# Mutating a minibinder against chloramphenicol acetyltransferase

The target is chloramphenicol acetyltransferase from an unclassified Sphingomonas.

Target sequence: MHSLALRRWLRERYRVDVGLYTYGCFDPWRMPGPLVIGRYCSIAKTVHSAPINHPIAAISTHPVLYERQFGVVDADLHYDSPQVIEDDVWIGHNAVILPGCRRIGRGSIIGAGAVVTRNVPRYAIVAGNPARVLRERFTPEVQAVLERSQWWQMDLAQLRDLVLRDPEFVFDPAGRAHVATAAGLASAA

Starting binder: MSKEFAEEILKEFADYSDEEVEEKFAKTMLDRFSEEDVLKILKAYSEHEFQFKSLKDLFEYLKEQ

Predicted structure:
Amino acid sequence: MHSLALRRWLRERYRVDVGLYTYGCFDPWRMPGPLVIGRYCSIAKTVHSAPINHPIAAISTHPVLYERQFGVVDADLHYDSPQVIEDDVWIGHNAVILPGCRRIGRGSIIGAGAVVTRNVPRYAIVAGNPARVLRERFTPEVQAVLERSQWWQMDLAQLRDLVLRDPEFVFDPAGRAHVATAAGLASAA
Amino acid sequence: MSKEFAEEILKEFADYSDEEVEEKFAKTMLDRFSEEDVLKILKAYSEHEFQFKSLKDLFEYLKEQ
Repeated sequence: MHSLALRRWLRERYRVDVGLYTYGCFDPWRMPGPLVIGRYCSIAKTVHSAPINHPIAAISTHPVLYERQFGVVDADLHYDSPQVIEDDVWIGHNAVILPGCRRIGRGSIIGAGAVVTRNVPRYAIVAGNPARVLRERFTPEVQAVLERSQWWQMDLAQLRDLVLRDPEFVFDPAGRAHVATAAGLASAA
Repeated sequence: MSKEFAEEILKEFADYSDEEVEEKFAKTMLDRFSEEDVLKILKAYSEHEFQFKSLKDLFEYLKEQ
């Protein structure tokens, strides 16, 4: 189920914008806005994100110095831009996405228990605390093929047609790209 | 969210297709829920998404909680 109504609620009330076929992030307590999440993400129900750090240069890090509601200051701390999780990101159980991470790249994998402090490149596998790149899923050439295909923009019917038409691309794009390169052909979406 | 309120919502859904329920929920029911209920609905959806094929299924689950 990929409810448009619940996505509208999440966007309008909590500033969390979630693409179709993404799951595990419909909890503003764990993953608060401002946050934009792409399509086809797999997010474990134990993942937490934080959009902003408390400022550390004042005498206190307590929000009494940053939120008008406490009657101490006249302005709220302003959030300039959302955290972004691009399409087809897999975030394992108990991973934590910290404010120093402004973008998690398309097709990346966040290992279970990872503490993500920086941006994650597309197609990278990261793990640990602080998280570091372990390797990439694909060579730059295969990544370029996937990016040209735009497969994450497909709905489920279109994706089923792709599976039927070109299963080698879907399930083994690295092998498919090698064969296409040897024959002088580029893989198509 | 009370069992009684979930039952009331399911009664309203009874005569609509799943697609019509999505449209009705998006347009007319957004402001009927308390903050606590909104968070509970979203949390159940987040934790059990593949178990629910529709909003009707989601509210059947919530009714029994």

All structures and binding changes here are computed predictions, not laboratory measurements.

## V38A and E49Q

What happens when the starting binder takes V38A and E49Q, both in helix 3?

Prediction: Binding is stronger, and this mutant becomes the baseline. A38 still touches target W9 but gives up valine's contacts with target R13 and Y14. The neutral Q49 stays against target Y23 and adds a hydrogen bond to the target's T22 backbone. Either mutation could be responsible.

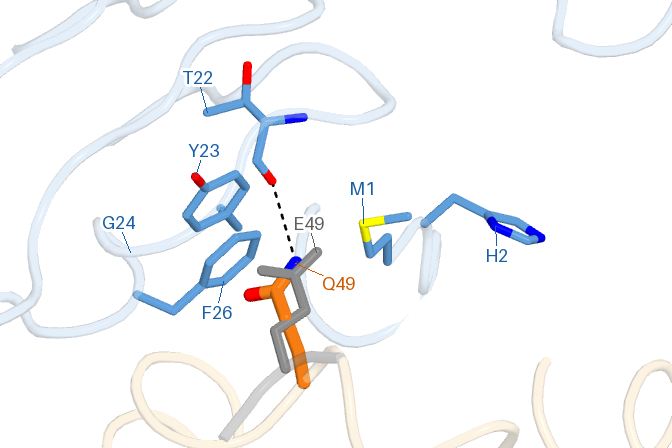
E49Q near target T22 and Y23, with the old side chain gray, the new one orange and target residues blue. Here and below, any dashes link polar atoms that lie close in one sampled model; some don't hold up in repeat predictions, and the text doesn't count them.

## A26R and F33W

How does the binder fare with A26R in helix 2 and F33W in the following loop?

Prediction: Affinity is much lower. R26 extends alanine's contact with target A5 to L4 and R8, but puts a positive charge beside that arginine. W33 lies against target W9 as phenylalanine did, while binder F25 loses target A5, L6 and W9. Repulsion and disturbed packing may both contribute.

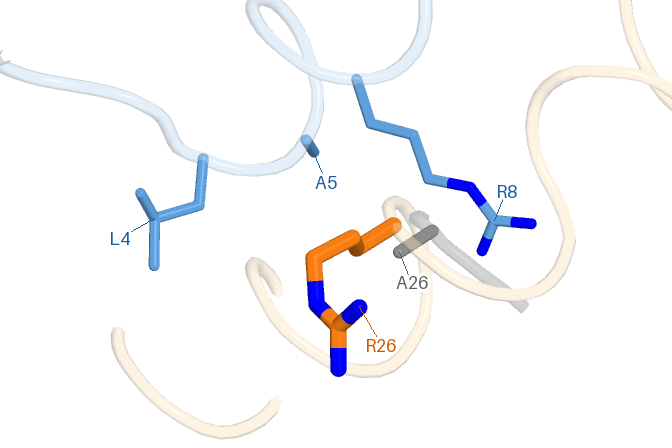
A26R with target L4, A5 and R8.

## L42I and Y45H

What follows from L42I and Y45H in the binder's helix 3?

Prediction: A large loss results, with no reliable bound arrangement. In the baseline, L42 nestles against target L10, Y14, F26 and P28, while Y45 touches target L6 and F26 and hydrogen-bonds to the target's H2 and S3 backbone. Isoleucine's different branching or histidine's shorter reach could spoil this fit.

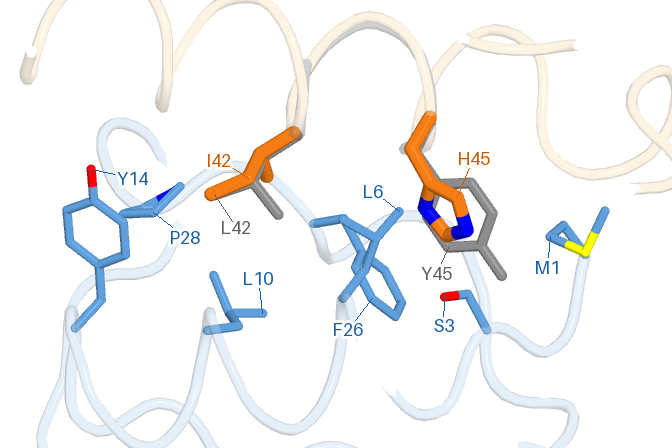
Y45H and L42I among target S3, L6, L10, Y14 and F26.

## A38V and F50Y

What is the effect of pairing A38V with F50Y in helix 3?

Prediction: The pair weakens binding. Valine regains target R13 and Y14. Y50 adds a hydrogen bond to target Y23 but lacks phenylalanine's contact with target M1, and binder F25 loses target L6. The added contacts bring no net benefit.

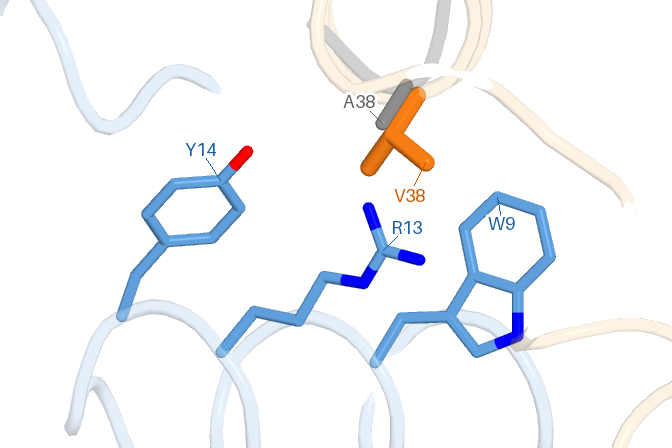
A38V with target W9, R13 and Y14.

## E22L and E47F

Where do E22L in helix 2 and E47F in helix 3 leave the binder?

Prediction: Binding is far weaker, and the binder cannot be placed with confidence. Baseline E22 hydrogen-bonds to target S3 and the backbone of target L4 and A5, which a leucine side chain cannot do. E47 only rests against target K45, making E22L the likelier cause.

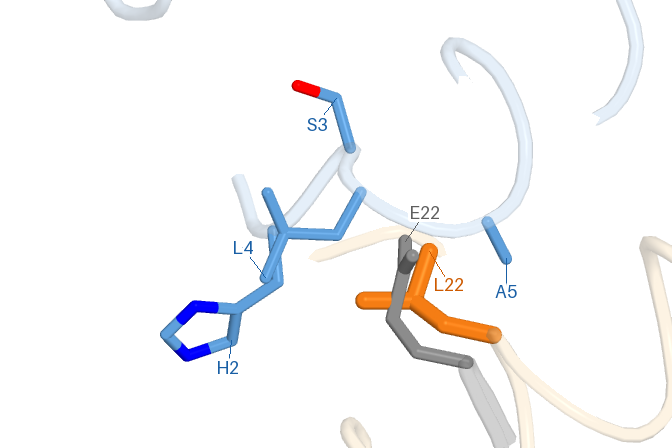
E22L beside target S3, L4 and A5.

## L30F and F33L

What if L30F and F33L exchange residues within the binder loop after helix 2?

Prediction: Affinity is lower. Both original residues touch target W9. F30 keeps that contact and reaches target E12, but L33 has no persistent partner, and binder F25 loses target L6. A ring at position 30 apparently does not replace the one at 33.

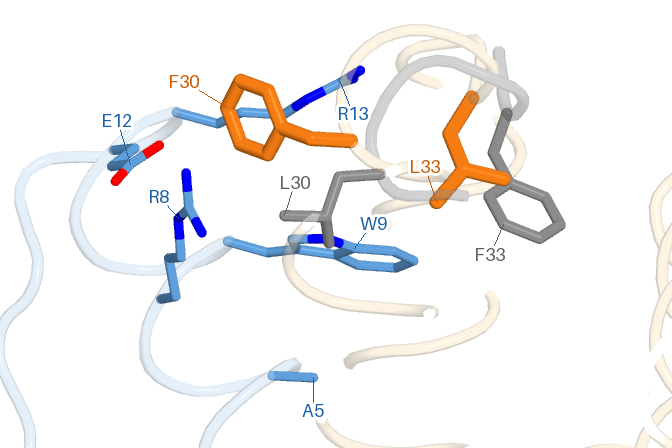
L30F and F33L around target W9, E12 and R13.

## A26L and L58V

How does binding respond to A26L in helix 2 and L58V in helix 4?

Prediction: The gain is large, and this mutant becomes the baseline. L26 keeps alanine's contact with target A5 and extends to target R8, plausibly covering its hydrocarbon stem without adding a like charge. Binder L42 gains target W9, though binder Q49 loses its bond to target T22. Position 58 only grazes the target before and after, so A26L is the likelier contributor.

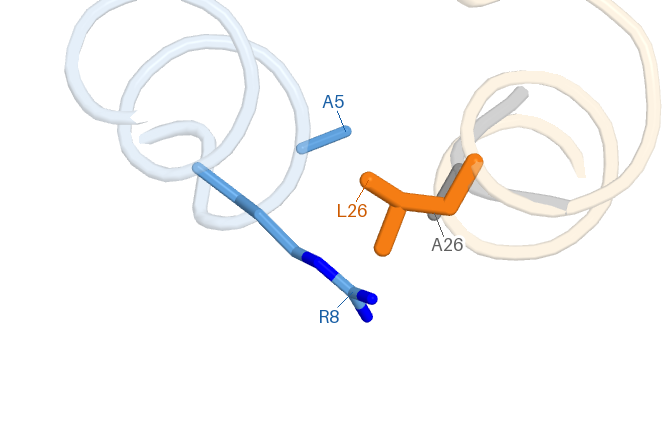
A26L with target A5 and R8.

## Y45F and S54N

What comes of Y45F in helix 3 together with the loop mutation S54N?

Prediction: These mutations greatly weaken binding. F45 stays against target S3, L6 and F26 but lacks tyrosine's hydrogen bonds to the target's M1 and S3 backbone. Position 54 goes from brushing target M1 to having no lasting contact. The missing hydroxyl is the more probable explanation.

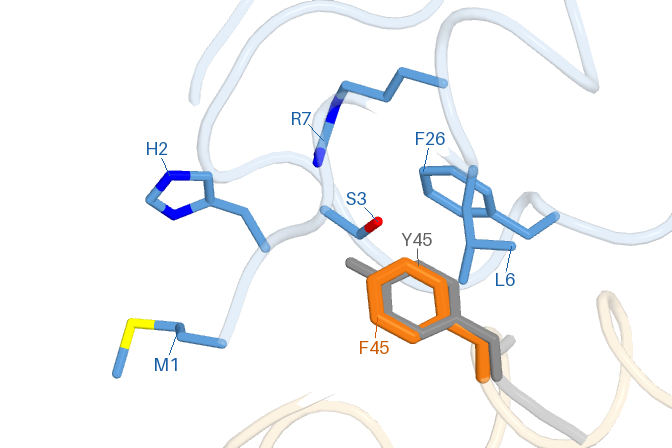
Y45F among target M1, S3, L6 and F26.

## E22D and A38I

What does the binder make of E22D in helix 2 and A38I in helix 3?

Prediction: Affinity is much lower, and no dependable complex emerges. Aspartate keeps the charge of E22 but may be too short to bond with target S3, L4 and A5. Isoleucine could also crowd target W9 and R13, which alanine already touches.

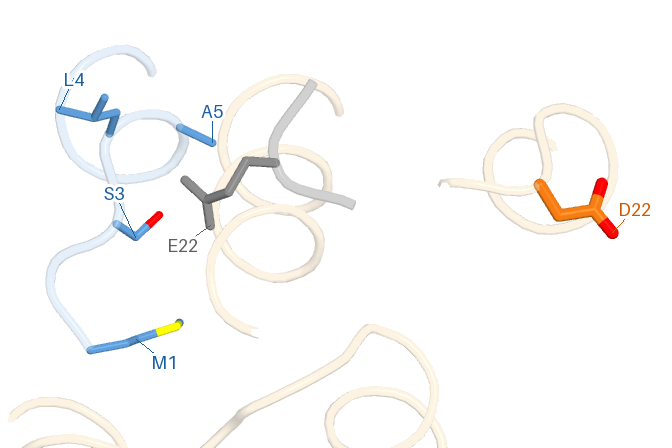
E22D near target S3, L4 and A5, with the mutant overlaid on the baseline's pose.

## L30V and S46D

How do the loop mutation L30V and the helix 3 mutation S46D affect binding?

Prediction: Binding is stronger, making this mutant the baseline. V30 preserves leucine's packing and backbone hydrogen bond with target W9. Serine bonds to target R30 and the target's C25 and F26 backbone; D46 drops R30 but bonds along G24, C25 and F26. A carboxylate suits a run of backbone NH groups, which may outweigh binder K43 losing its bond to target F26 and salt bridge with target D27.

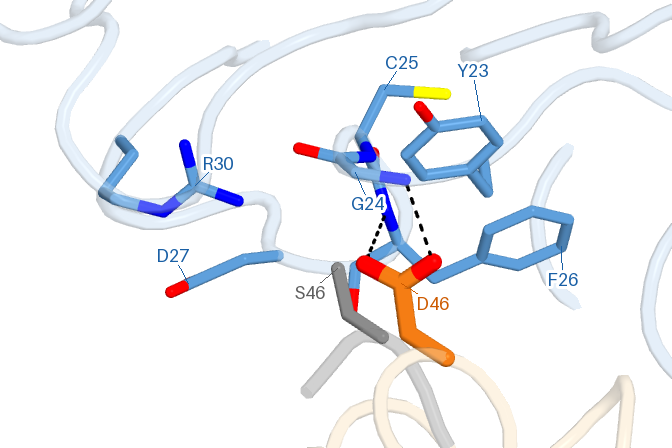
S46D with target G24, C25, F26 and R30.

## L26M and D46S

What happens with L26M in helix 2 and D46S in helix 3?

Prediction: The result is a loss. M26 touches target A5 and R8 as leucine does. S46 gives up target G24, while binder K43 recovers its bonds to target F26 and D27. This supports a preference for aspartate, although the more flexible methionine may share the blame.

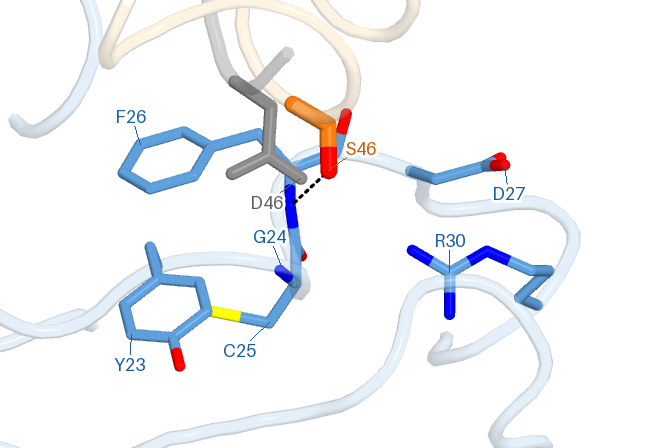
D46S beside target G24, C25, F26 and D27.

## A38L and L55A

How does a mutant with A38L in helix 3 and L55A in helix 4 compare?

Prediction: Binding is far weaker. L38 keeps target W9 but loses target R13, and binder F25, V30 and F33 all lose their packing against W9, suggesting that leucine disrupts this cluster. A55 also forfeits leucine's contact with target L6, so both mutations may cost something.

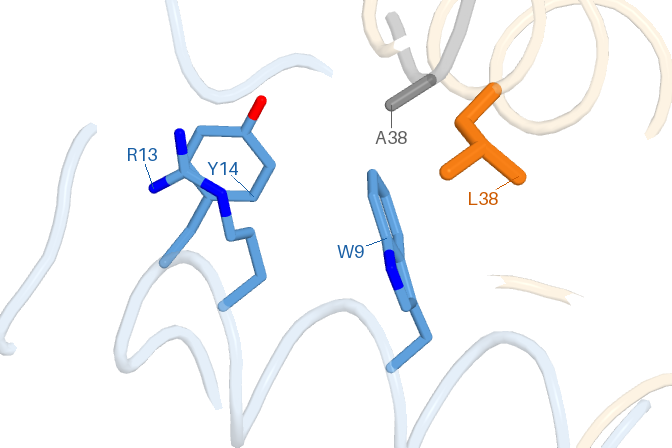
A38L with target W9, R13 and Y14.

## D46I and F52Y

What results from D46I in helix 3 and F52Y in the next loop?

Prediction: A large loss follows, and the binder's placement becomes uncertain. Isoleucine cannot reproduce aspartate's hydrogen bonds to the target's G24, C25 and F26 backbone. F52 bonds to target M1 through its own backbone, which tyrosine could retain, so D46I is the stronger suspect.

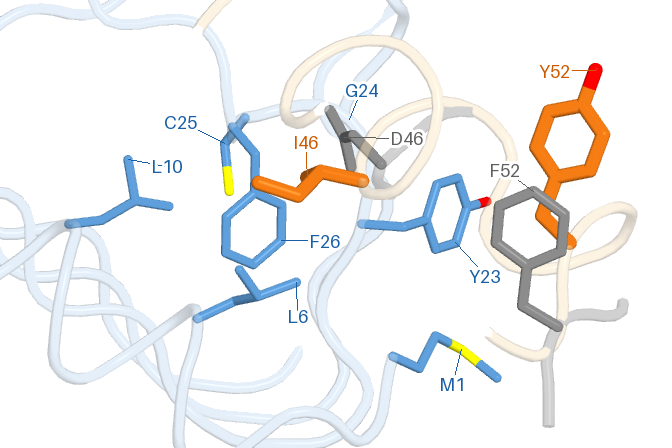
D46I and F52Y near target M1, G24, C25 and F26.

## E22I and E47D

Which way do E22I in helix 2 and E47D in helix 3 move affinity?

Prediction: Affinity is much lower. I22 touches only target A5, losing glutamate's hydrogen bonds to target S3, L4 and A5. Binder Y45 also loses its bond to target M1. D47 turns a glancing contact with target K45 into a salt bridge, which apparently cannot compensate.

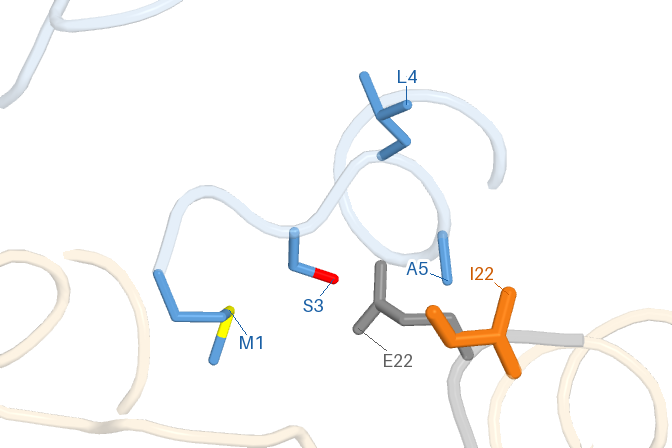
E22I beside target S3, L4 and A5.

## F25Y and Q49F

What do F25Y in helix 2 and Q49F in helix 3 do together?

Prediction: They weaken binding greatly. F25 lies against target L6 and W9, whereas Y25 holds no stable contact, perhaps because its hydroxyl suits that nonpolar spot poorly. F49 keeps target Y23 and adds packing with target M1 and Y21, but the backbone bonds from binder positions 49 and 52 to M1 disappear.

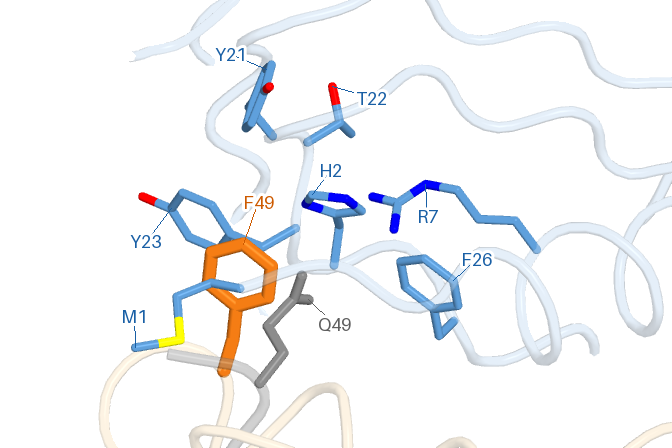
Q49F with target M1, Y21 and Y23.

## F33L and L42F

How does the binder respond to the loop mutation F33L with L42F in helix 3?

Prediction: Binding is weaker. L33 still touches target W9 but loses the backbone bond to target R13. F42 adds target L6 to leucine's contacts with target W9, L10, Y14 and F26, yet binder E35 loses target Y14 and binder A38 loses target R13. The larger ring may be nudging helix 3 aside.

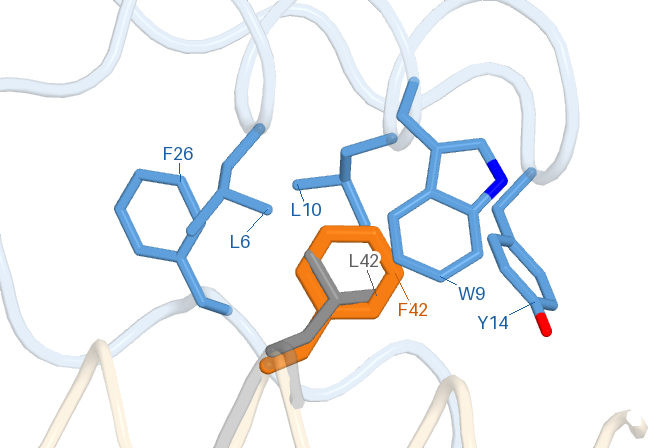
L42F among target L6, W9, L10, Y14 and F26.

## The best design

The best design carries A26L, L30V, V38A, S46D, E49Q and L58V. Its modelled interface is confident, and its predicted binding is far stronger than the starting binder's.

Final binder: MSKEFAEEILKEFADYSDEEVEEKFLKTMVDRFSEEDALKILKAYDEHQFQFKSLKDVFEYLKEQ

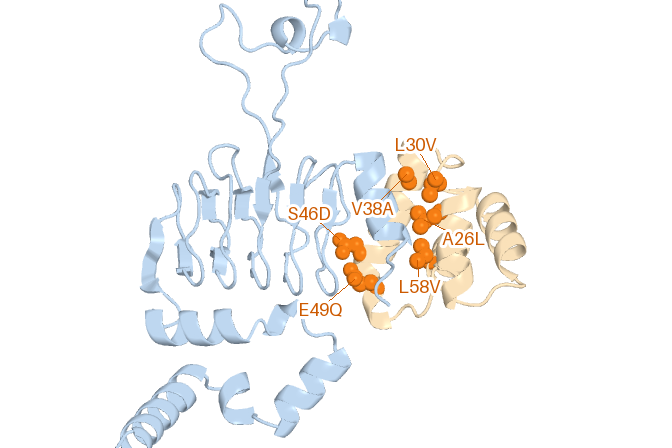
The final complex, with the target pale blue, the binder pale orange and side chains that differ from the start as orange spheres.

## What this target wants from a binder

Because the mutations come in pairs, each individual preference is an inference.

The predictions favor polar side chains that reach the target's backbone: binder E22 at target S3 to A5, binder Y45 at target M1 and S3, and binder D46 at target G24 to F26. Every mutant that shortens these side chains or removes their polar groups has lower predicted affinity.

They also favor closely fitted nonpolar packing. Binder F25, V30, F33, A38 and L42 surround target W9, with L42 also reaching target L10, Y14 and F26. Binder L26 covers target A5 and R8, binder L55 meets target L6, and binder Q49 and F50 rest against target Y23.

The changes to avoid are a positive charge beside target R8, extra bulk at binder positions 38 and 42, a hydroxyl on binder F25 and loss of the ring at binder position 33. New contacts tend not to raise predicted affinity when they come at the expense of the backbone hydrogen bonds or the cluster around target W9.